Reading the interface of a minibinder and a SocA-like Panacea domain

A tryptophan stands out from a helix of the target, an antitoxin SocA-like Panacea domain-containing protein, offering its broad ring to a binder. A second tryptophan lies in a loop of the same site. The design placed against them is a helical minibinder of 94 residues.

Target sequence: MPDAKTVAQYIIAFFQKAGDPVSNLKLQKLLYYVQGWHLGLYGKPAFEGSFQAWVHGPVNPDVYHQYKAFRWNPINEEVATPTSISSELTRHIDEVLDVYGVDSGWELERRTHLEAPWIDARRGLPPDAESTEVISNESMAQFFKQQAAA

Starting binder: MADMSELKRLFRQALRAYREYVRTGDEEAIREVLRLLDRIADLLGFDEKQRAYFVRSGMEALQYFAGQGIDIDSEEILEDLDEALERIIEAARR

Structure prediction before any mutation:
């Protein structure tokens, strides 16, 4: 099971090869949906790491801080496609990117704000209040399992 | 056409609208953000490709600034926001 940074590198390389480099905040949402759907479909995480319920939706802090120097700009550094990710996991990532990768970061943020894992981890805080509360894998698994059954 | 002072004022107004969207979830606030970005693109005379780039990049900047601290009226944040607008306009023109 890879760490979150390895999966992030795969996603960055994917968008770089498509000529449409991804921003840090969009990267966070794509990581979240990769993990969420893997938990919902297969009952286990796709990668190591956790998400926090930030104002902008789910964020993996380790990955966020690695790319924070780019601010709002696309992550346009040269990144090699990782070879340490199994073919099964790369198929899963590619499917998630096919569904969600067409949306902008703000559209993905809107989507996560309407979904139980983020909402519940906010624990009734105002939407604009800063929070580092963890979005549990259990909460994500429950939500995405329901989405898969629908 | 429009001078940079007017464009910066509109972009700051768009940030305030995005902040309102973050605070309330009100869909009208996000539509206001998009309308303000389109207005800036119109004032700059952008074609469809330039406008698409400008609106996308502008939304990413506004999202970033709306979530990186609640005090969007601080002089440092507003100077960074002004710089972001200038850089996005330059990039859209390429």
């Amino acid at each position: 099971m890879p760490d979150a940074k390895t999966v992030a590198q795969y996603i960055i390389a994917f968008f770089q090869k498509a000529g449409d480099p991804v921003s840090n905040l969009k990267l966070q949402k794509l990581l979240y949906y990769v993990q969420g759907w893997h938990l919902g479909l297969y009952g286990k995480p796709a990668f190591e790491g956790s998400f926090q319920a930030w104002v902008h939706g789910p964020v993996n802090p380790d990955v966020y801080h690695q790319y924070k120097a780019f601010r709002w700009n696309p992550i346009n550094e040269e990144v090699a496609t990782p070879t340490s990710i199994s073919s099964e996991l790369t198929r899963h990532i590619d499917e998630v990117l096919d569904v969600y990768g067409v949306d902008s970061g703000w559209e993905l943020e809107r989507r996560t704000h309407l979904e139980a894992p983020w909402i519940d981890a906010r624990r009734g805080l105002p939407p604009d209040a800063e929070s580092t509360e963890v979005i549990s894998n259990e909460s994500m698994a429950q939500f995405f399992k329901q989405q898969a059954a629908a | 056409m429009a001078d940079m002072s007017e464009l910066k004022r509109l972009f700051r107004q768009a940030l305030r609208a995005y902040r309102e969207y973050v605070r309330t979830g009100d869909e009208e606030a996000i539509r206001e953000v998009l309308r303000l970005l389109d207005r800036i693109a119109d004032l700059l005379g952008f074609d469809e490709k330039q406008r698409a780039y400008f609106v996308r990049s502008g939304m990413e900047a506004l999202q970033y600034f709306a979530g990186q601290g609640i005090d969007i009226d601080s002089e440092e944040i507003l100077e960074d926001l002004d710089e972001a607008l200038e850089r996005i306009i330059e990039a859209a023109r390429r």

All structures and effects on binding described here are computed predictions, not laboratory measurements.

At the start, binder I30 and L34 on helix 2 and M59 and Q63 on helix 3 gather around target W106. Binder A61, Y64 and F65 on helix 3 and A84 on helix 4 meet target W72. Salt bridges join binder E27, R56 and D80 to target R110, D20 and R71, respectively. Each trial edits the best design so far, called the reference, and is compared with it.

Q: Could you say whether Q68N with A84M is a favourable change for binding the target?

A: No, it is predicted to be strongly unfavourable. In a binder loop, Q68 only grazes target H56, while N68 rests against target V55 and E130. Binder M84 meets target W72 as the alanine does. The larger methionine may crowd that ring, but the contacts show no clear cause. The starting design remains the reference.

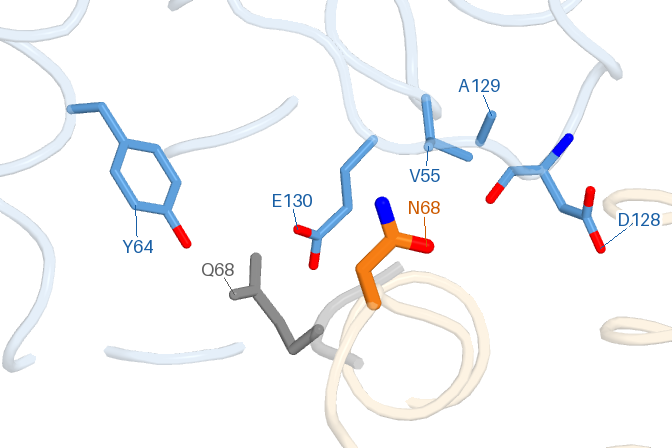
Q68N beside target V55, Y64, D128, A129 and E130, with the old side chain gray, the new one orange and target residues blue. Only one of the repeated predictions is pictured each time, with dashes for its possible hydrogen bonds; only those that persist from model to model count as bonds in the text.

Q: What is your verdict on E60D: a help, a hindrance, or neither?

A: A help to predicted binding. On binder helix 3, the glutamate brushes target S23 and W72, and the aspartate adds only a light touch on target G105. Elsewhere, binder Y18 settles against target W106 and binder Q63 stops packing against target E109. Aspartate keeps the charge with one less methylene, so a shorter acid may fit this spot better. E60D is carried forward.

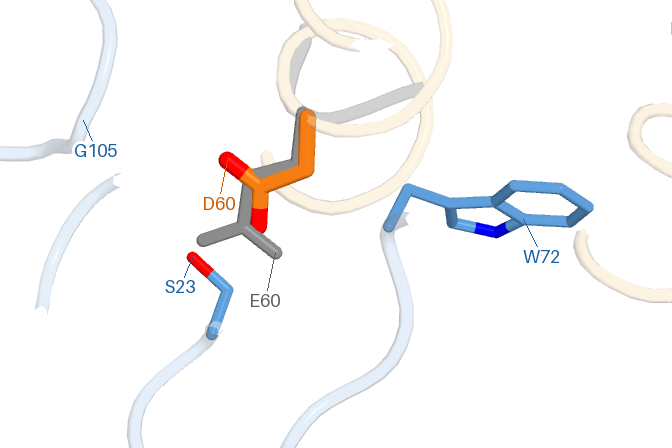
E60D with target S23, W72 and G105.

Q: Does the variant with Q63M and Q68P gain or lose affinity compared with the reference?

A: It gains predicted affinity. Binder Q63 hydrogen-bonds to target E109 and the backbone of G105. Methionine gives up those bonds but keeps the backbone bond to target H56, and extends its packing from target L25 and H56 to G105, W106 and E109. A flexible nonpolar chain plausibly suits a site lined with leucine and aromatic rings.

Binder P68 likewise drops the hydrogen bonds that Q68 makes in the reference, to the backbone of target V55 and S131, and lies against target V55 and E130. Binder G67 loses its backbone bond to target H56. Neither edit can be credited alone, and both enter the reference.

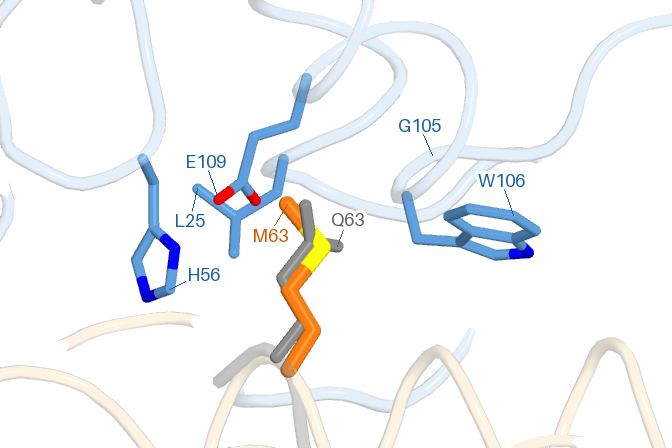
Q63M with target L25, H56, G105, W106 and E109.

Q: Is Y18W with Y64F a favourable change?

A: No, the prediction is very unfavourable. On binder helix 1, Y18 skims target W106 and E109, whereas W18 presses against W106. Binder F64 stays against target R71 and W72 but, lacking a hydroxyl, loses the hydrogen bond to R71. Binder M63 also loses its packing and backbone bond with target H56, so the bulkier W18 may disturb its surroundings. Neither edit is kept.

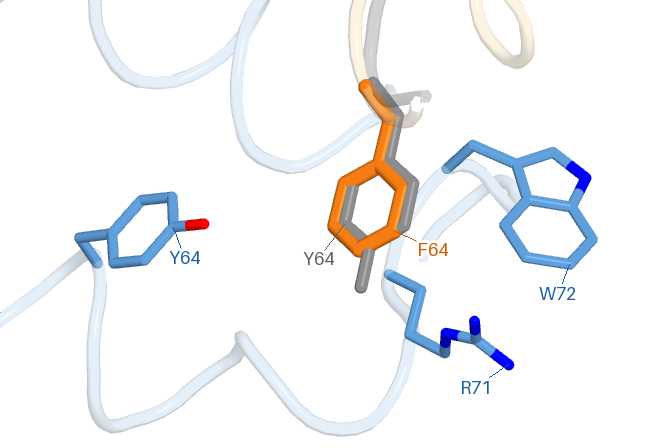
Binder Y64F with the target's own Y64, R71 and W72.

Q: Would you call M59I with D60E a help, a hindrance, or neither?

A: A large hindrance, as modelled. Binder I59 contacts target W106 as methionine does, and binder E60 adds hydrogen bonds to target S23 and the backbone of G105. Those bonds do not rescue the pair. D60E reverses an earlier gain, and branched isoleucine may follow the ring less easily than methionine. The reference stands.

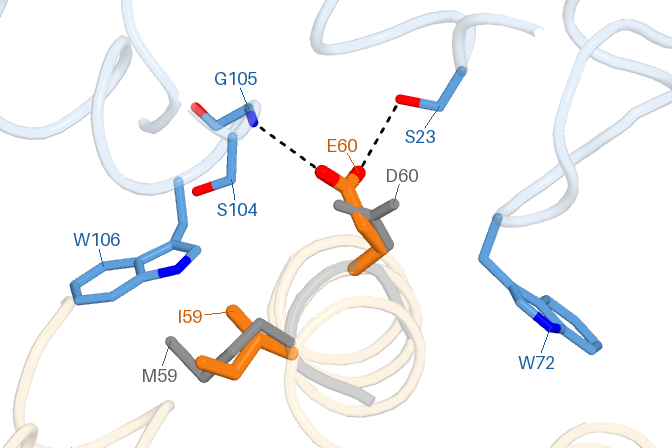
D60E and M59I with target S23, W72, S104, G105 and W106.

Q: Does combining Y64F and F65Y gain or lose affinity?

A: Neither; predicted affinity is about the same. Both binder rings still lie against target W72. The hydrogen bond to target R71 disappears at binder position 64 and appears at 65. Either the new bond replaces the old one or that bond matters little. The reference is unchanged.

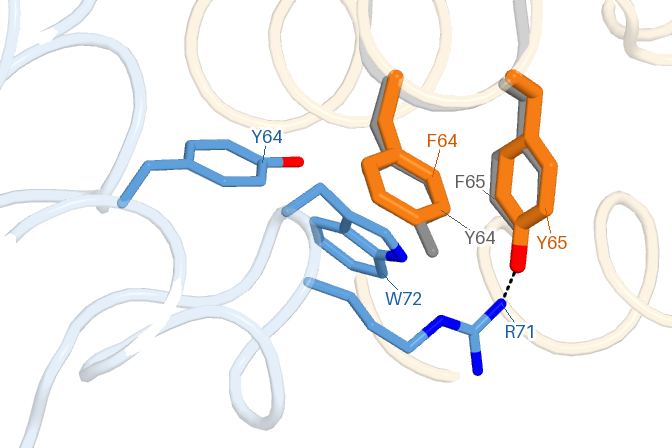
Binder Y64F and F65Y with target Y64, R71 and W72.

Q: Could you say whether E27D with Y64F is favourable?

A: It is neutral in the prediction. Binder D27 keeps the salt bridge to target R110, though it loses glutamate's packing there. Binder F64 again keeps its packing without the hydrogen bond to target R71, this time with no replacement. This suggests that the hydroxyl is dispensable and that Y18W is the likelier cause of the fourth trial's loss. The edits are not carried forward.

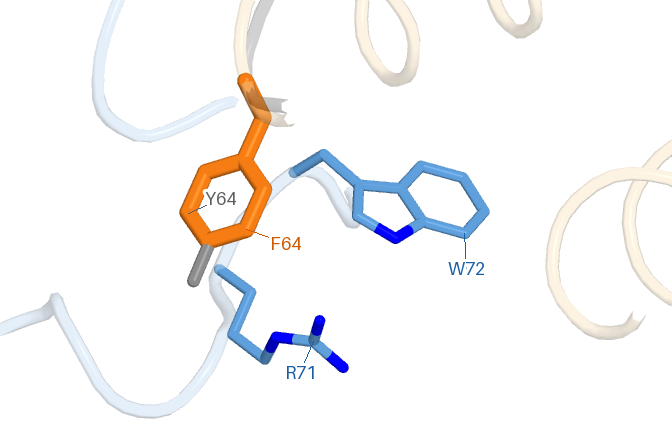
Y64F with target R71 and W72.

Q: What is the verdict on R56H with M59E: help, hindrance, or neither?

A: A major hindrance to expected binding. Binder H56 touches target S104, but arginine's salt bridge to target D20 is gone. Binder E59 remains against target W106 and hydrogen-bonds to target S104, yet brings a negative charge close to target E107. Lost attraction and added repulsion probably outweigh the new contacts, including bonds from binder D60 to the target backbone. Both edits are dropped.

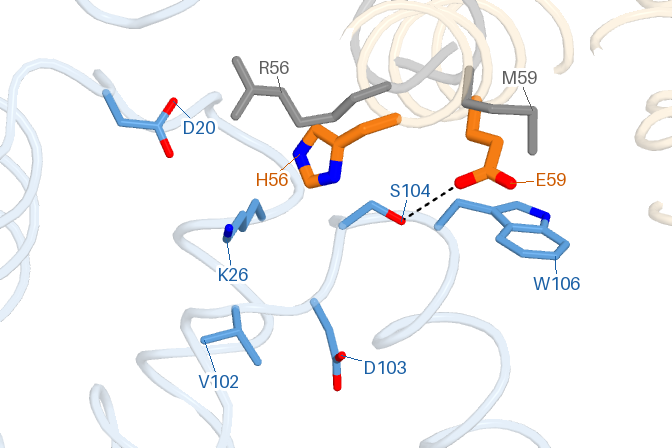
R56H and M59E with target D20, K26, V102, D103, S104 and W106.

Q: Does the E27K and R56Y variant gain or lose affinity against the reference?

A: It loses predicted affinity. Binder K27 reverses the charge that pairs with target R110 and finds no lasting partner. Binder Y56 exchanges the bridge to target D20 for packing and hydrogen bonds to the backbone of target D103 and S104. Binder L34 also leaves target W106, and binder M63 leaves target H56. The missing salt bridges are a plausible cause, though neither is tested alone. The reference stays.

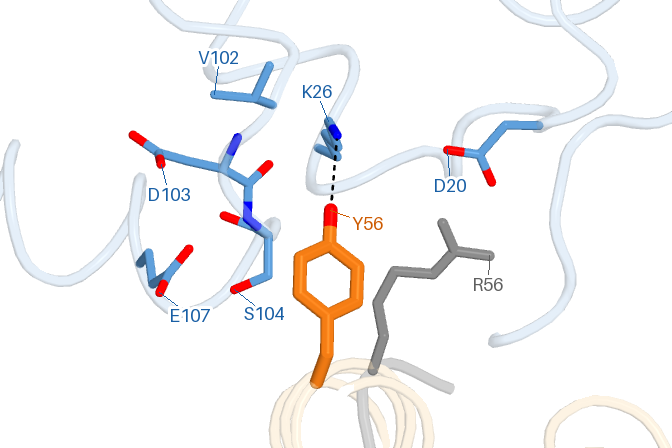
R56Y with target D20, K26, V102, D103, S104 and E107.

Q: Is I30V with F65I favourable for binding?

A: No, it is computed to be far worse. Binder V30 still meets target W106 and binder I65 still meets target W72, but both side chains are smaller. Binder Y64 loses its hydrogen bond to target R71, and I88 on binder helix 4 loses its contact with target W72. Thinner cover over the tryptophans may explain the result. Neither edit is retained.

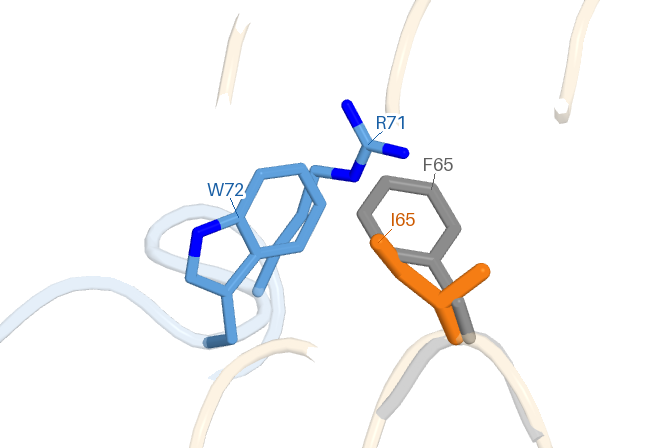
F65I with target R71 and W72.

Q: Do G67I and I88V together help, hinder, or do neither?

A: They hinder predicted binding. In the binder loop, G67 hardly reaches target H56, while I67 lies against it and forms a backbone hydrogen bond. The shorter binder V88, however, no longer reaches target W72, and binder Y64 loses its bond to target R71. The loss around W72 may outweigh the gain at H56, or the loop may need glycine's flexibility. The reference holds.

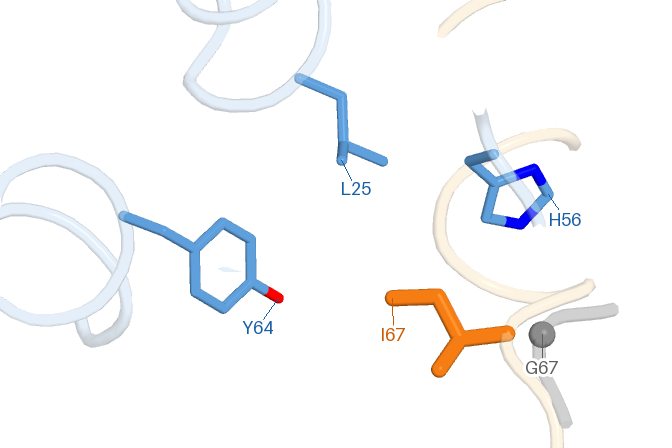
G67I with target L25, H56 and Y64.

Q: Is affinity gained or lost with D60G and Y64H?

A: Much is lost, according to the prediction. Binder G60 gives up aspartate's faint contacts with target S23 and G105. Binder H64 stays against target R71 and W72 without the hydrogen bond. Glycine tends to destabilize helices, and histidine offers a smaller, more polar ring than tyrosine or phenylalanine, so either could contribute. Both are set aside.

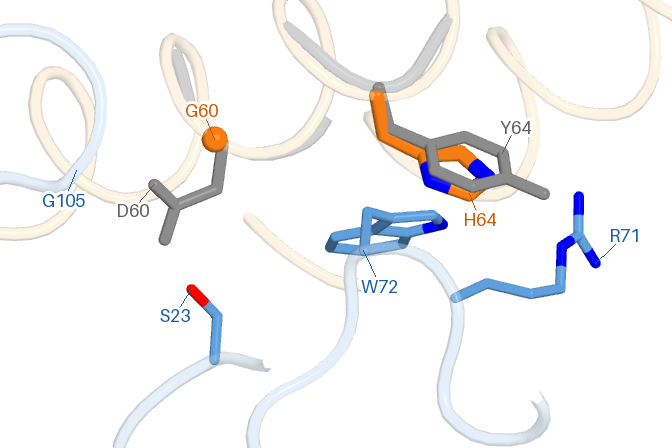
Y64H and D60G with target S23, R71, W72 and G105.

Q: Could you say whether Y21L is a favourable change?

A: It is predicted to be neither favourable nor harmful. On binder helix 1, Y21 merely grazes target R110, and leucine makes no persistent contact, suggesting a peripheral position. Other contacts shift both ways: binder D60 gains bonds to the backbone of target G105 and W106, for example, while binder M63 loses its backbone bond to target H56. The reference keeps Y21.

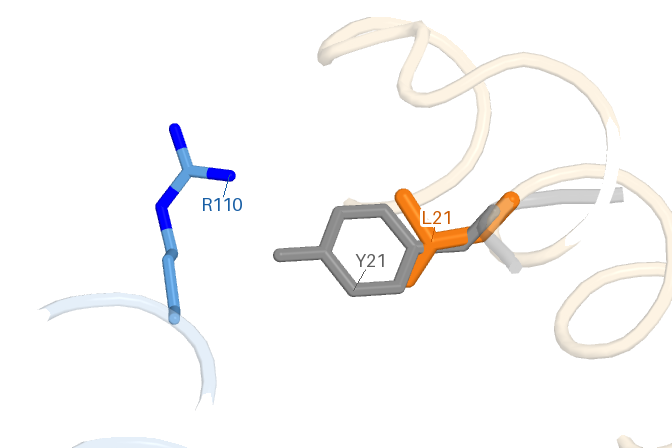
Y21L with target R110.

Q: How would you judge Y18N with Y64D: a help, a hindrance, or neither?

A: A hindrance in the model. Binder N18 loses tyrosine's light touch on target W106 and E109. Binder D64 still contacts target R71 and W72 and forms a salt bridge with R71, but binder M63 slips away from target L25 and G105. A charge pair may be a poor substitute for an aromatic ring here, although Y18N could share the blame. The edits are discarded.

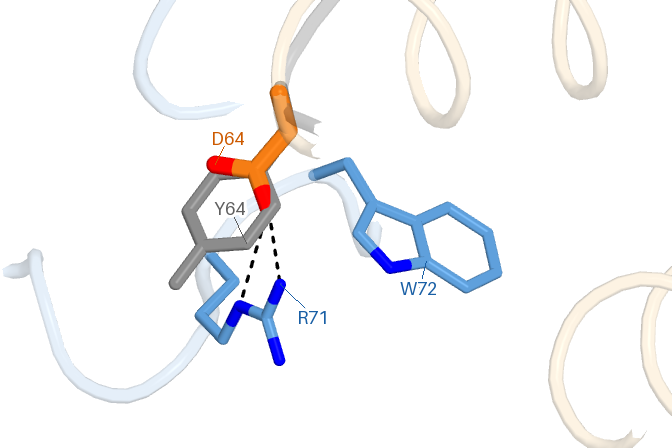
Y64D with target R71 and W72.

Q: Does the variant with G25Q and A91R gain or lose affinity?

A: It gains predicted affinity. Neither original residue has a stable contact with the target. Q25, in a binder loop, now hydrogen-bonds to target H113 and rests against it and target P127. R91, on binder helix 4, hydrogen-bonds to target N73. Longer polar side chains appear to widen the interface, though their shares cannot be separated. Both edits are kept.

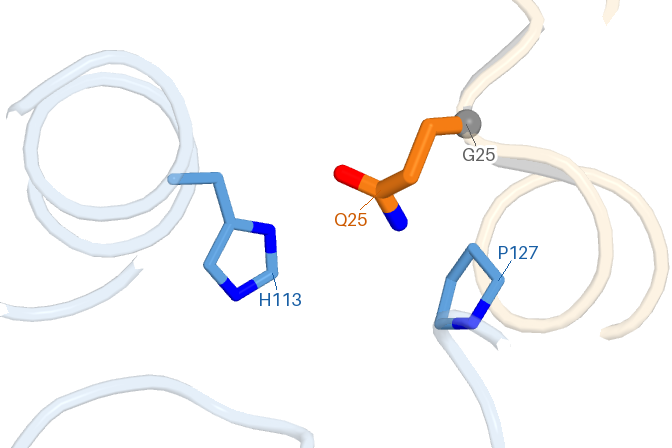
G25Q with target H113 and P127.

The best design overall carries G25Q, E60D, Q63M, Q68P and A91R. It is predicted to bind far better than the start, and its interface is modelled with confidence.

Final binder: MADMSELKRLFRQALRAYREYVRTQDEEAIREVLRLLDRIADLLGFDEKQRAYFVRSGMDALMYFAGPGIDIDSEEILEDLDEALERIIERARR

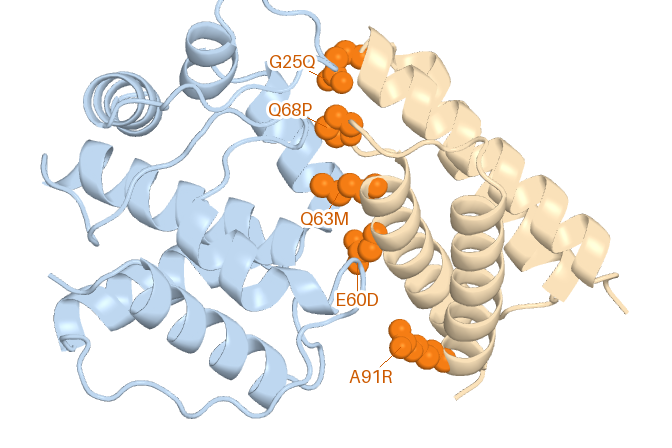
The final complex, with the target pale blue, the binder pale orange and side chains that differ from the start as orange spheres.

The predictions favor a binder that covers both target tryptophans with largely nonpolar side chains: binder I30, L34, M59 and M63 at W106, and binder A61, Y64, F65 and A84 at W72. Tyrosine or phenylalanine appears to serve at binder positions 64 and 65. Around this core, they favor an acid at binder 27 facing target R110, arginine at 56 facing target D20, and aspartate at 60, with the unedited binder D80 facing target R71. At the edges, they favor binder P68 against target V55 and E130, and long polar side chains at binder 25 and 91 reaching target H113 and N73.

What to avoid is less certain, because every predicted loss comes from paired edits. The predictions lean against breaking the salt bridges, placing an acid near target E107, shrinking binder residues 30, 64, 65 or 88, and enlarging 18 or 84. They also suggest that a new hydrogen bond is worth most when it leaves the existing packing and charge pairs intact.